# A nanobody against a gammaproteobacterial thioredoxin

Target, thioredoxin from Gammaproteobacteria: MHLVCSHCGAINRSPDDKDISAAKCGKCQEPIYSNSPIDLNDNTFYRYIEKNDLPVIVDFWASWCGPCKAMAPTFEKVASESDSILFAKVNTENAPSVSADAVIRSIPTLIFFHKGREIDRISGGLGEMQLKQWIMQSISKLGE

Starting nanobody (VHH): EVQLVESGGGLVQAGGSLRLSCVASGIDVERALLAWYRQPPGNERDWVATIHRSWKAYADSVKGRFTVSRDNAKNTLYLQMNSLEPEDTATYYCWDYRNEIWGQGTLVTVSS

The two are predicted to dock like this:
């Protein structure tokens, strides 16, 4: 499978059945995979969403948004529990083109992407159980 | 290389129970992203349940009646089905997200 390096954005090939947490980028030698959500902006978003073979969950947030900040620790914790799902965040204040293209009408909004396509979205602050349930339901749509 | 083999289907009376098994090879069920689907006769496949690590989710139609679990030592995924209804009649499949691999399925028939 193909993975985008979380550090330099280079596309790497990884064995399908191997633990990606130990994989190093062929270009920059940093770990390919991050255990915490990575920051994306207008320059890095589309490559990451389109060129990863794993699903990518994106948290659209802003610094003025109280519910966004309240959810952030939960999003971080859930991201640390899986190496089969990639987690990213987009500060809408710093990514106007991406936010417009995704039609972000309220925040926080989570969008589940797979190979460049939006599979599902949900708005509003979620608790840990709600977030995990939404993720698993979104995954199920890939089998349909 | 990756294979999923379902078993445990059969004929059961309404209100009864069955446990389905999915034996995996070529993947590690402890780390895998696995799901159960079902295909009622003449219909599309419908999602039933997903398991990943300690995370579980269920379709509304089976919530409270079905339980997904796994045995890591046997590399096996389970679906415990209780309080079965005629509407649960379907071929049940396990699915591996990473490899996009389906099992061959096991038929469950619930009679009234």
């Amino acid at each position: 499978m193909h993975l985008v390096c979380s550090h330099c954005g280079a596309i790497n090939r990884s064995p399908d059945d191997k633990d990606i947490s130990a994989a190093k980028c062929g270009k920059c030698q940093e770990p390919i995979y991050s255990n915490s959500p990575i920051d994306l902006n207008d320059n890095t978003f589309y490559r990451y969403i389109e060129k990863n073979d794993l699903p990518v969950i994106v948290d659209f947030w802003a610094s003025w948004c109280g519910p966004c900040k309240a959810m952030a620790p939960t999003f971080e914790k859930v991201a640390s529990e899986s190496d089969s799902i990639l987690f990213a965040k987009v500060n809408t204040e710093n990514a106007p083109s991406v936010s417009a293209d995704a039609v972000i009408r309220s925040i926080p909004t989570l969008i589940f992407f797979h190979k460049g396509r939006e599979i599902d979205r949900i708005s509003g602050g979620l608790g840990e159980m709600q977030l995990k349930q939404w993720i698993m339901q979104s995954i199920s749509k890939l089998g349909e | 290389e990756v294979q999923l083999v379902e078993s445990g289907g059969g004929l059961v009376q309404a209100g009864g129970s069955l446990r389905l098994s999915c034996v995996a090879s070529g993947i590690d069920v402890e780390r895998a992203l696995l799901a159960w689907y079902r295909q009622p006769p003449g219909n599309e496949r419908d999602w039933v349940a997903t398991i990943h690590r300690s995370w579980k989710a269920y379709a509304d139609s089976v919530k409270g009646r079905f339980t997904v679990s796994r045995d890591n030592a046997k590399n096996t995924l389970y679906l415990q089905m209780n309080s079965l209804e005629p509407e649960d009649t379907a071929t049940y499949y396990c699915w591996d997200y990473r490899n996009e691999i389906w099992g061959q399925g096991t038929l469950v028939t619930v009679s009234s």

The site centred on the target's C-terminal helix, from K132 to G143, and the neighbouring stretch from V78 to I85, where a helix runs into a loop bearing D83. The nanobody's CDR2 spanned the two, while its framework residues Y37, W47 and W102 lay against the C-terminal helix. CDR1 reached target D19, D83, I85 and I139, and CDR3 met target M1, D16, P55, H114, L142 and G143.

Numbering is sequential along each chain and follows no antibody scheme. Every structure and binding outcome here was computed, and none was measured. Each design was made from the incumbent, the best design up to that point, and compared with it.

## CDR2 between the helices

With W55Y, recognition of the target was predicted to deteriorate sharply. Binder W55 had lain against target V78, E81 and S82 on one side and K132, I135 and M136 on the other, with a hydrogen bond to E81. The tyrosine variant could not be placed reliably. Presumably its smaller ring could not bridge the helices as the indole had.

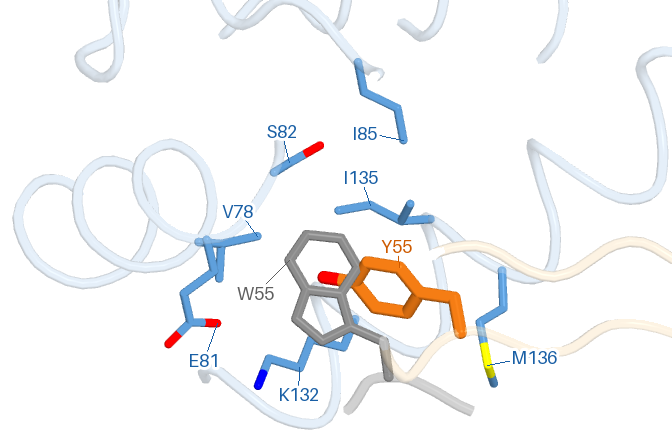
Binder swap W55Y, old side chain in gray and new in orange, with target V78, E81, S82, I85, K132, I135 and M136 in blue. Only one of the repeated predictions is pictured each time, with dashes for its possible hydrogen bonds; a bond that most other predictions lack is treated as absent in the text.

Against the target, the H52T+W55Y form was predicted to perform far worse than the incumbent. Binder H52 had hydrogen-bonded to target S82 and touched M136, and with both swaps no trustworthy pose emerged. W55Y had been damaging alone, so this showed only that threonine did not rescue it.

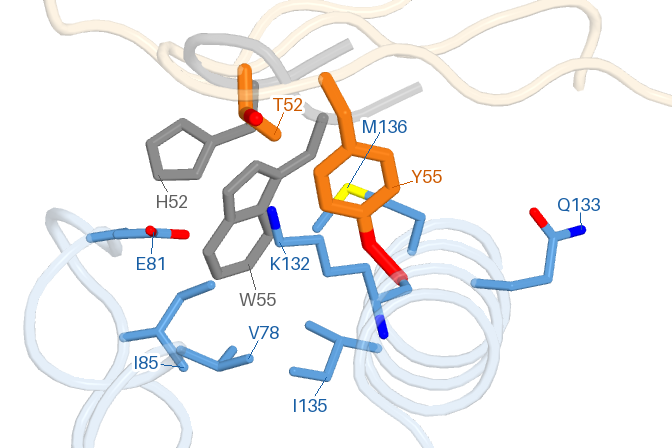
Binder swaps H52T+W55Y, with target V78, E81, I85, K132, Q133, I135 and M136.

## CDR3 and CDR1 at the rim

The R98Y variant showed essentially unchanged binding in the prediction. Binder R98 had rested on target M1 and hydrogen-bonded to the backbone of D16. Tyrosine kept M1 and traded the hydrogen bond for packing against target L54, while binder L33 and Y97 lost their packing on target I85 and H114, respectively. Gains and losses may have cancelled, and the starting design remained the incumbent.

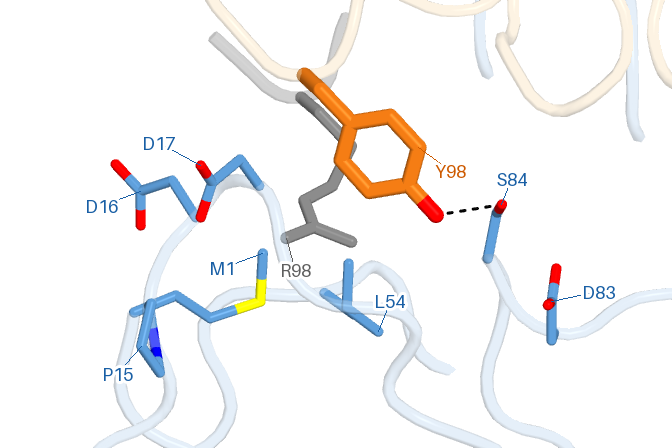
Binder swap R98Y, with target M1, P15, D16, D17, L54, D83 and S84.

D28N was likely an improvement, judging by the model, and became the incumbent. Neither side chain at binder position 28 made a steady contact with the target. Elsewhere, binder Y97 exchanged its packing on target H114 for I139, and binder L33 left target I85. Removing a negative charge might suit a site with several acidic residues, but the contacts did not explain the gain.

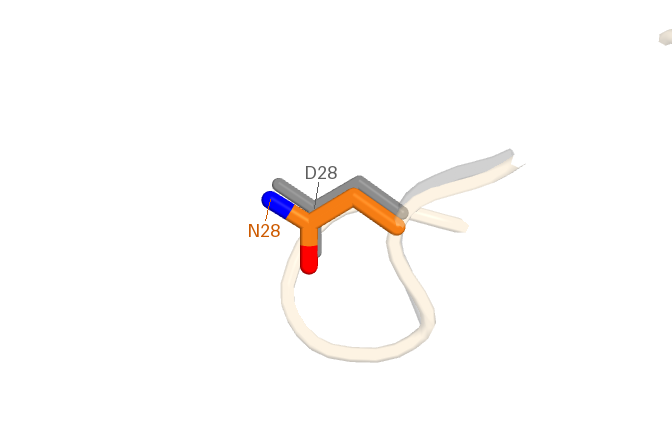
Binder swap D28N, with no target residue near enough to draw.

## The acidic loop and the patch around target P55

The modelled interface after R53M was plausibly as stable as before. Binder R53 had formed a salt bridge with target D83, whereas methionine only grazed E81, S82 and D83. Binder R98 picked up a hydrogen bond to the backbone of target K18, which may have offset the loss. The swap was not kept.

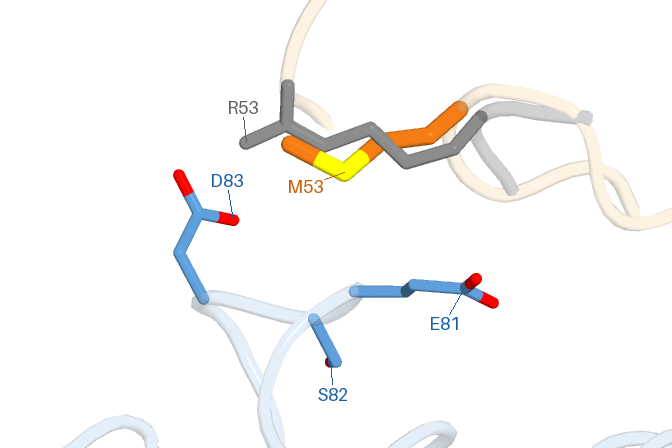
Binder swap R53M, with target E81, S82 and D83.

Predicted affinity after E30G+Y97F stood above that of the incumbent, and both swaps were carried forward with D28N. Binder position 30 had no lasting target contact before or after. Binder Y97 had touched target P55, I139 and L142 and hydrogen-bonded to H114, and phenylalanine retained only P55 and L142. Binder R98 meanwhile gained packing against target D16 and a hydrogen bond to the K18 backbone. A plain ring may suit the nonpolar patch, and E30G removed another negative charge, but neither swap was tried alone, so the credit could not be divided.

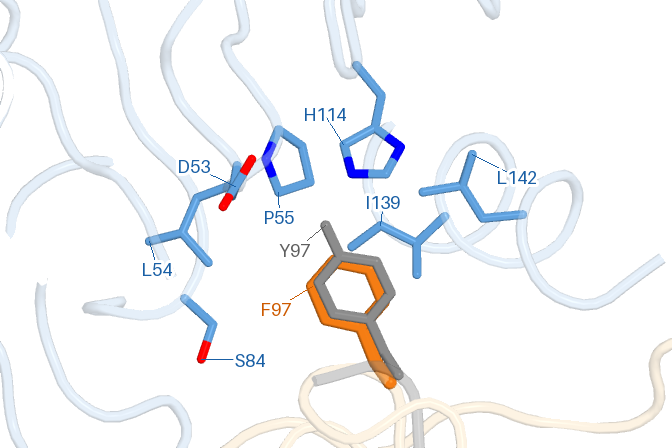
Binder swap Y97F, with target D53, L54, P55, S84, H114, I139 and L142.

Once H52Y was made, recognition was expected to deteriorate severely. Binder H52 had been hydrogen-bonded to target S82, and the variant had no dependable binding mode. Tyrosine is longer and carries its polar group at the tip, so it probably could not make the same bond in the space available.

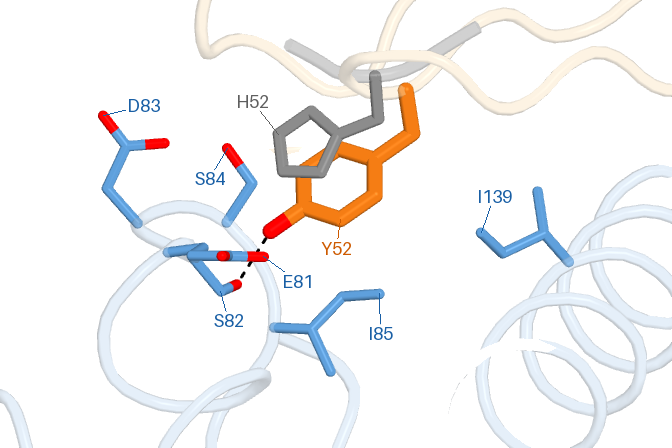
Binder swap H52Y, with target E81, S82, D83, S84, I85 and I139.

The R53M form, now built on the incumbent carrying E30G+Y97F, performed far worse in the prediction. Here binder R53 had held the backbone of target E81 by a hydrogen bond as well as pairing with D83, and methionine left the pose uncertain. Since the same swap had been tolerated earlier, the interface had perhaps come to lean more on this arginine. A neutral result in one background need not transfer to another.

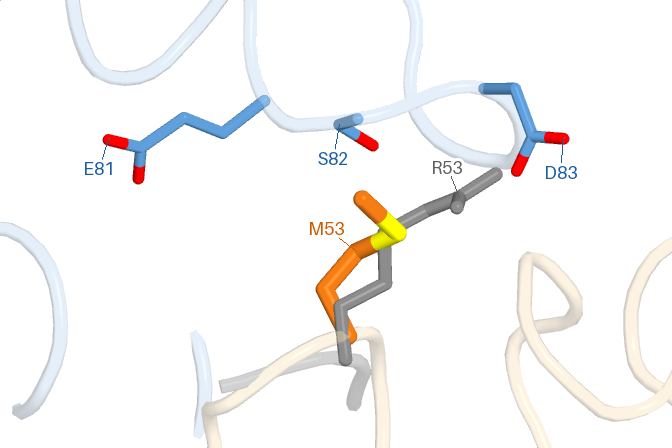
Binder swap R53M, beside target E81, S82 and D83.

The H52Y+R53M variant showed greatly reduced predicted binding. It replaced the binder side chains that had made polar contacts with target E81, S82 and D83, and it could not be positioned with confidence. Each swap had been costly alone on this incumbent, and neither compensated for the other.

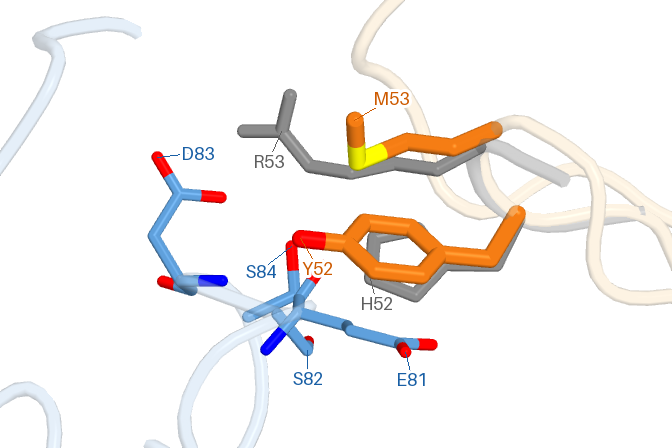
The binder's H52Y+R53M variant laid onto the earlier design's pose, with target E81, S82, D83 and S84.

## The tip of CDR3

R98M was likely a wash, by the computation, and was not adopted. Binder R98 had by now been lying against target M1 and D16, with hydrogen bonds to S84 and the backbones of K18 and D83. Methionine replaced this network with packing on target M1, L54 and S84, and binder L33 regained target I85. As with tyrosine earlier, a long side chain reaching M1 and L54 seemed a fair exchange for the polar contacts.

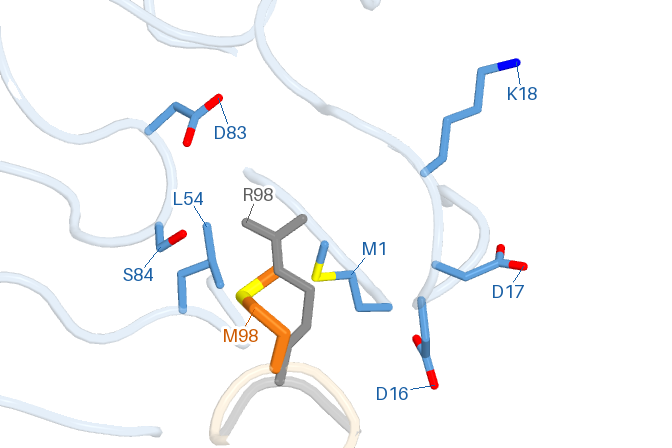
Binder swap R98M, with target M1, D16, D17, K18, L54, D83 and S84.

The interface after F97H was plausibly far less stable, as modelled. Histidine stayed on target P55 but touched I139 in place of L142. Binder R98 lost its packing on target D16 and its hydrogen bond to S84, although binder L33 gained target I85. Both tyrosine and phenylalanine had reached L142, which suggested that the smaller, more polar imidazole was a poor match for this hydrophobic patch. F97 stayed.

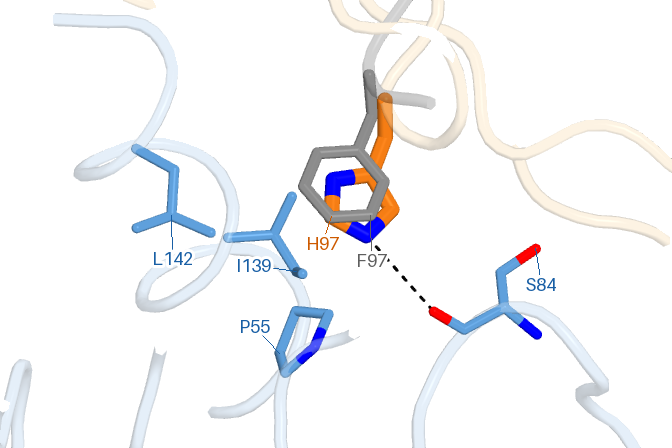
Binder swap F97H, with target P55, S84, I139 and L142.

## The C-terminal helix and the base of CDR1

Computed affinity after A57L stood far below that of the incumbent. Binder A57 had sat against target Q133 and M136, and leucine reached Q137 as well. However, binder W47 lost its own contact with Q137, and binder R98 lost its hydrogen bonds to target S84 and the D83 backbone. A new salt bridge from binder E100 to target K115 did not make up the difference. The extra bulk probably shifted how the nanobody sat on the helix.

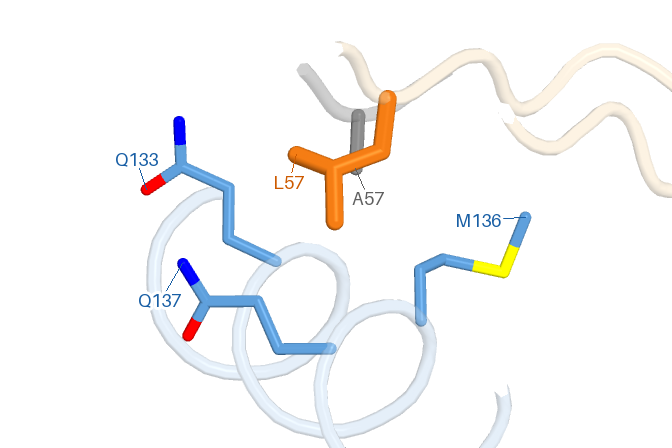
Binder swap A57L, with target Q133, M136 and Q137.

With L33T, recognition was predicted to deteriorate. Threonine touched target I139 just as leucine had, and the only contact lost was the hydrogen bond from binder R98 to the backbone of target D83. The contacts thus said little, though a short polar side chain would probably cover an isoleucine less well.

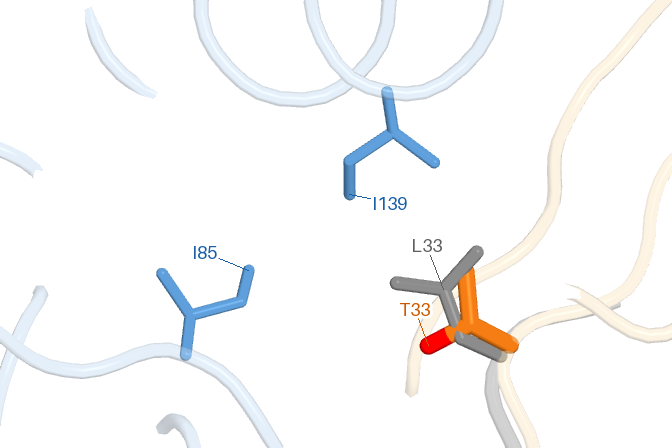
Binder swap L33T, with target I85 and I139.

Against the target, the A32L form performed worse than the incumbent in the model. Neither residue at binder position 32 touched the target steadily, yet contacts changed across the interface. Binder L33 gained target I85, and binder H52 gained packing and a backbone hydrogen bond at target D83. Binder W55 lost its hydrogen bond to target E81, and binder R98 let go of target D16 and D83. The larger side chain may have acted indirectly, by displacing the nanobody's own loops.

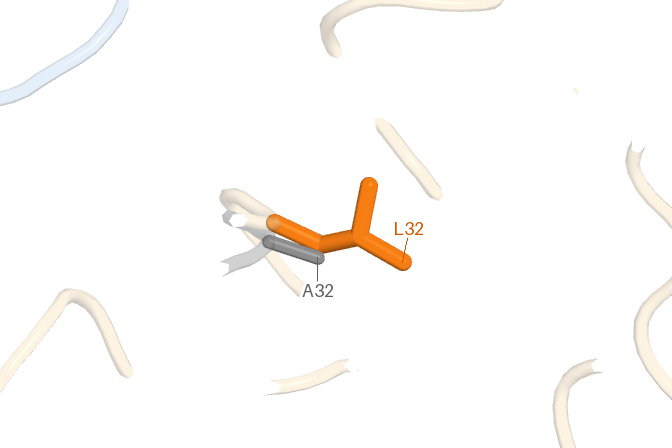
Binder swap A32L, with no target residue close enough to appear.

The L33T+H52Y variant showed much weaker predicted binding. In the incumbent, binder L33 had covered target I139 and binder H52 had bonded to target S82, but the variant gave no credible pose for comparison. The result resembled H52Y alone, leaving the share due to L33T unclear.

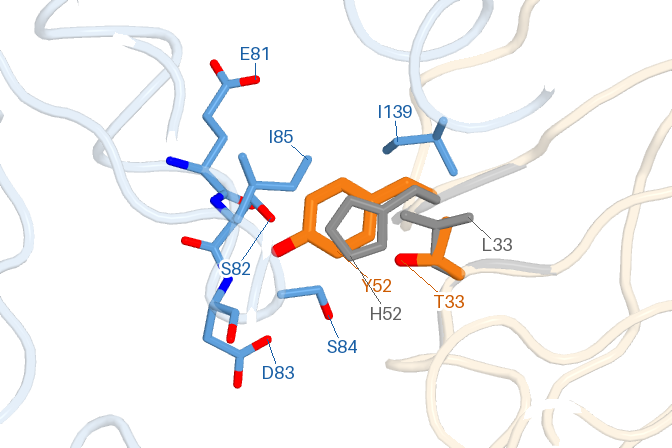
The binder's L33T+H52Y variant laid onto the earlier design's pose, with target E81, S82, D83, S84, I85 and I139.

A32L+H52Y was likely a major setback, according to the prediction. Binder A32 had made no steady target contact, while H52 had supplied the bond to target S82. Like every design with tyrosine at 52, this one could not be placed reliably, so any rearrangement from A32L apparently did not accommodate the larger ring. The incumbent was unchanged.

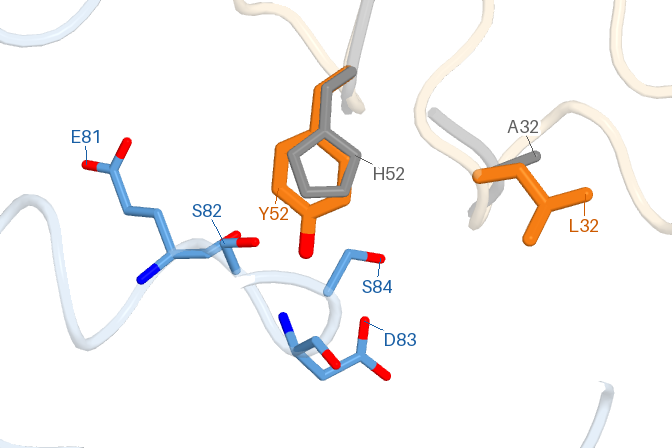
The binder's A32L+H52Y variant laid onto the earlier design's pose, with target E81, S82, D83 and S84.

## CDR3 beside target H114 and K115

The computed interface after E100F was plausibly as stable as before. Binder E100 had only brushed target K115, whereas phenylalanine settled against H114 and L142. At the same time, binder R98 lost its packing on target D16 and its hydrogen bonds to S84 and the D83 backbone. The new hydrophobic contact may simply have balanced those losses, and the swap was not kept.

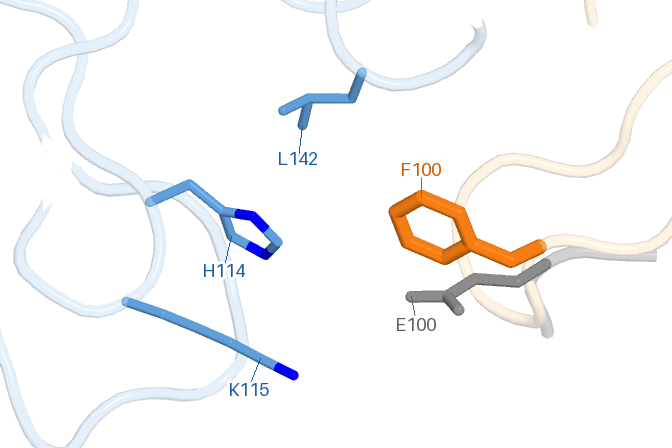
Binder swap E100F, with target H114, K115 and L142.

## The whole interface

The best design carried D28N+E30G+Y97F. It was predicted to bind far better than the starting nanobody, with moderate confidence in the modelled interface.

Final nanobody: EVQLVESGGGLVQAGGSLRLSCVASGINVGRALLAWYRQPPGNERDWVATIHRSWKAYADSVKGRFTVSRDNAKNTLYLQMNSLEPEDTATYYCWDFRNEIWGQGTLVTVSS

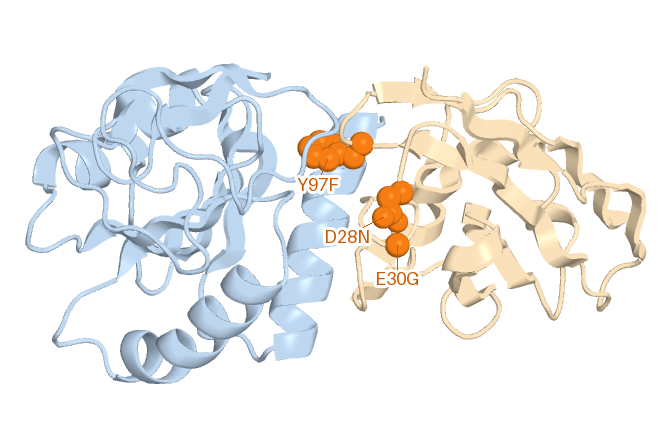
The whole final complex, target in pale blue and binder in pale orange, with the side chains that differ from the start as orange spheres.

The predictions favored a binder whose CDR2 fitted the helices and acidic loop closely. That meant tryptophan at 55 between the helices, histidine at 52 bonding to target S82, and a small residue at 57 against the C-terminal helix. Arginine at 53, facing target E81 and D83, mattered once E30G+Y97F was present. Binder Y37, W47, T50, W95 and W102 also lined the C-terminal helix, and binder R31 met target D19, but none of these was varied.

On the hydrophobic surface, the predictions favored binder leucine at 33 over target I139 and a six-membered aromatic ring at 97 over target P55 and L142. Binder position 98 accepted arginine, tyrosine or methionine, and position 100 accepted glutamate or phenylalanine. Both gains included the removal of an acidic residue from CDR1, hinting that less negative charge there suits this target, though only D28N was isolated.

In the binder, the predictions argued against tyrosine at 52 or 55, histidine at 97, threonine at 33, and the bulk of leucine at 32 or 57. They gave no reward for new contacts that came at the expense of existing ones.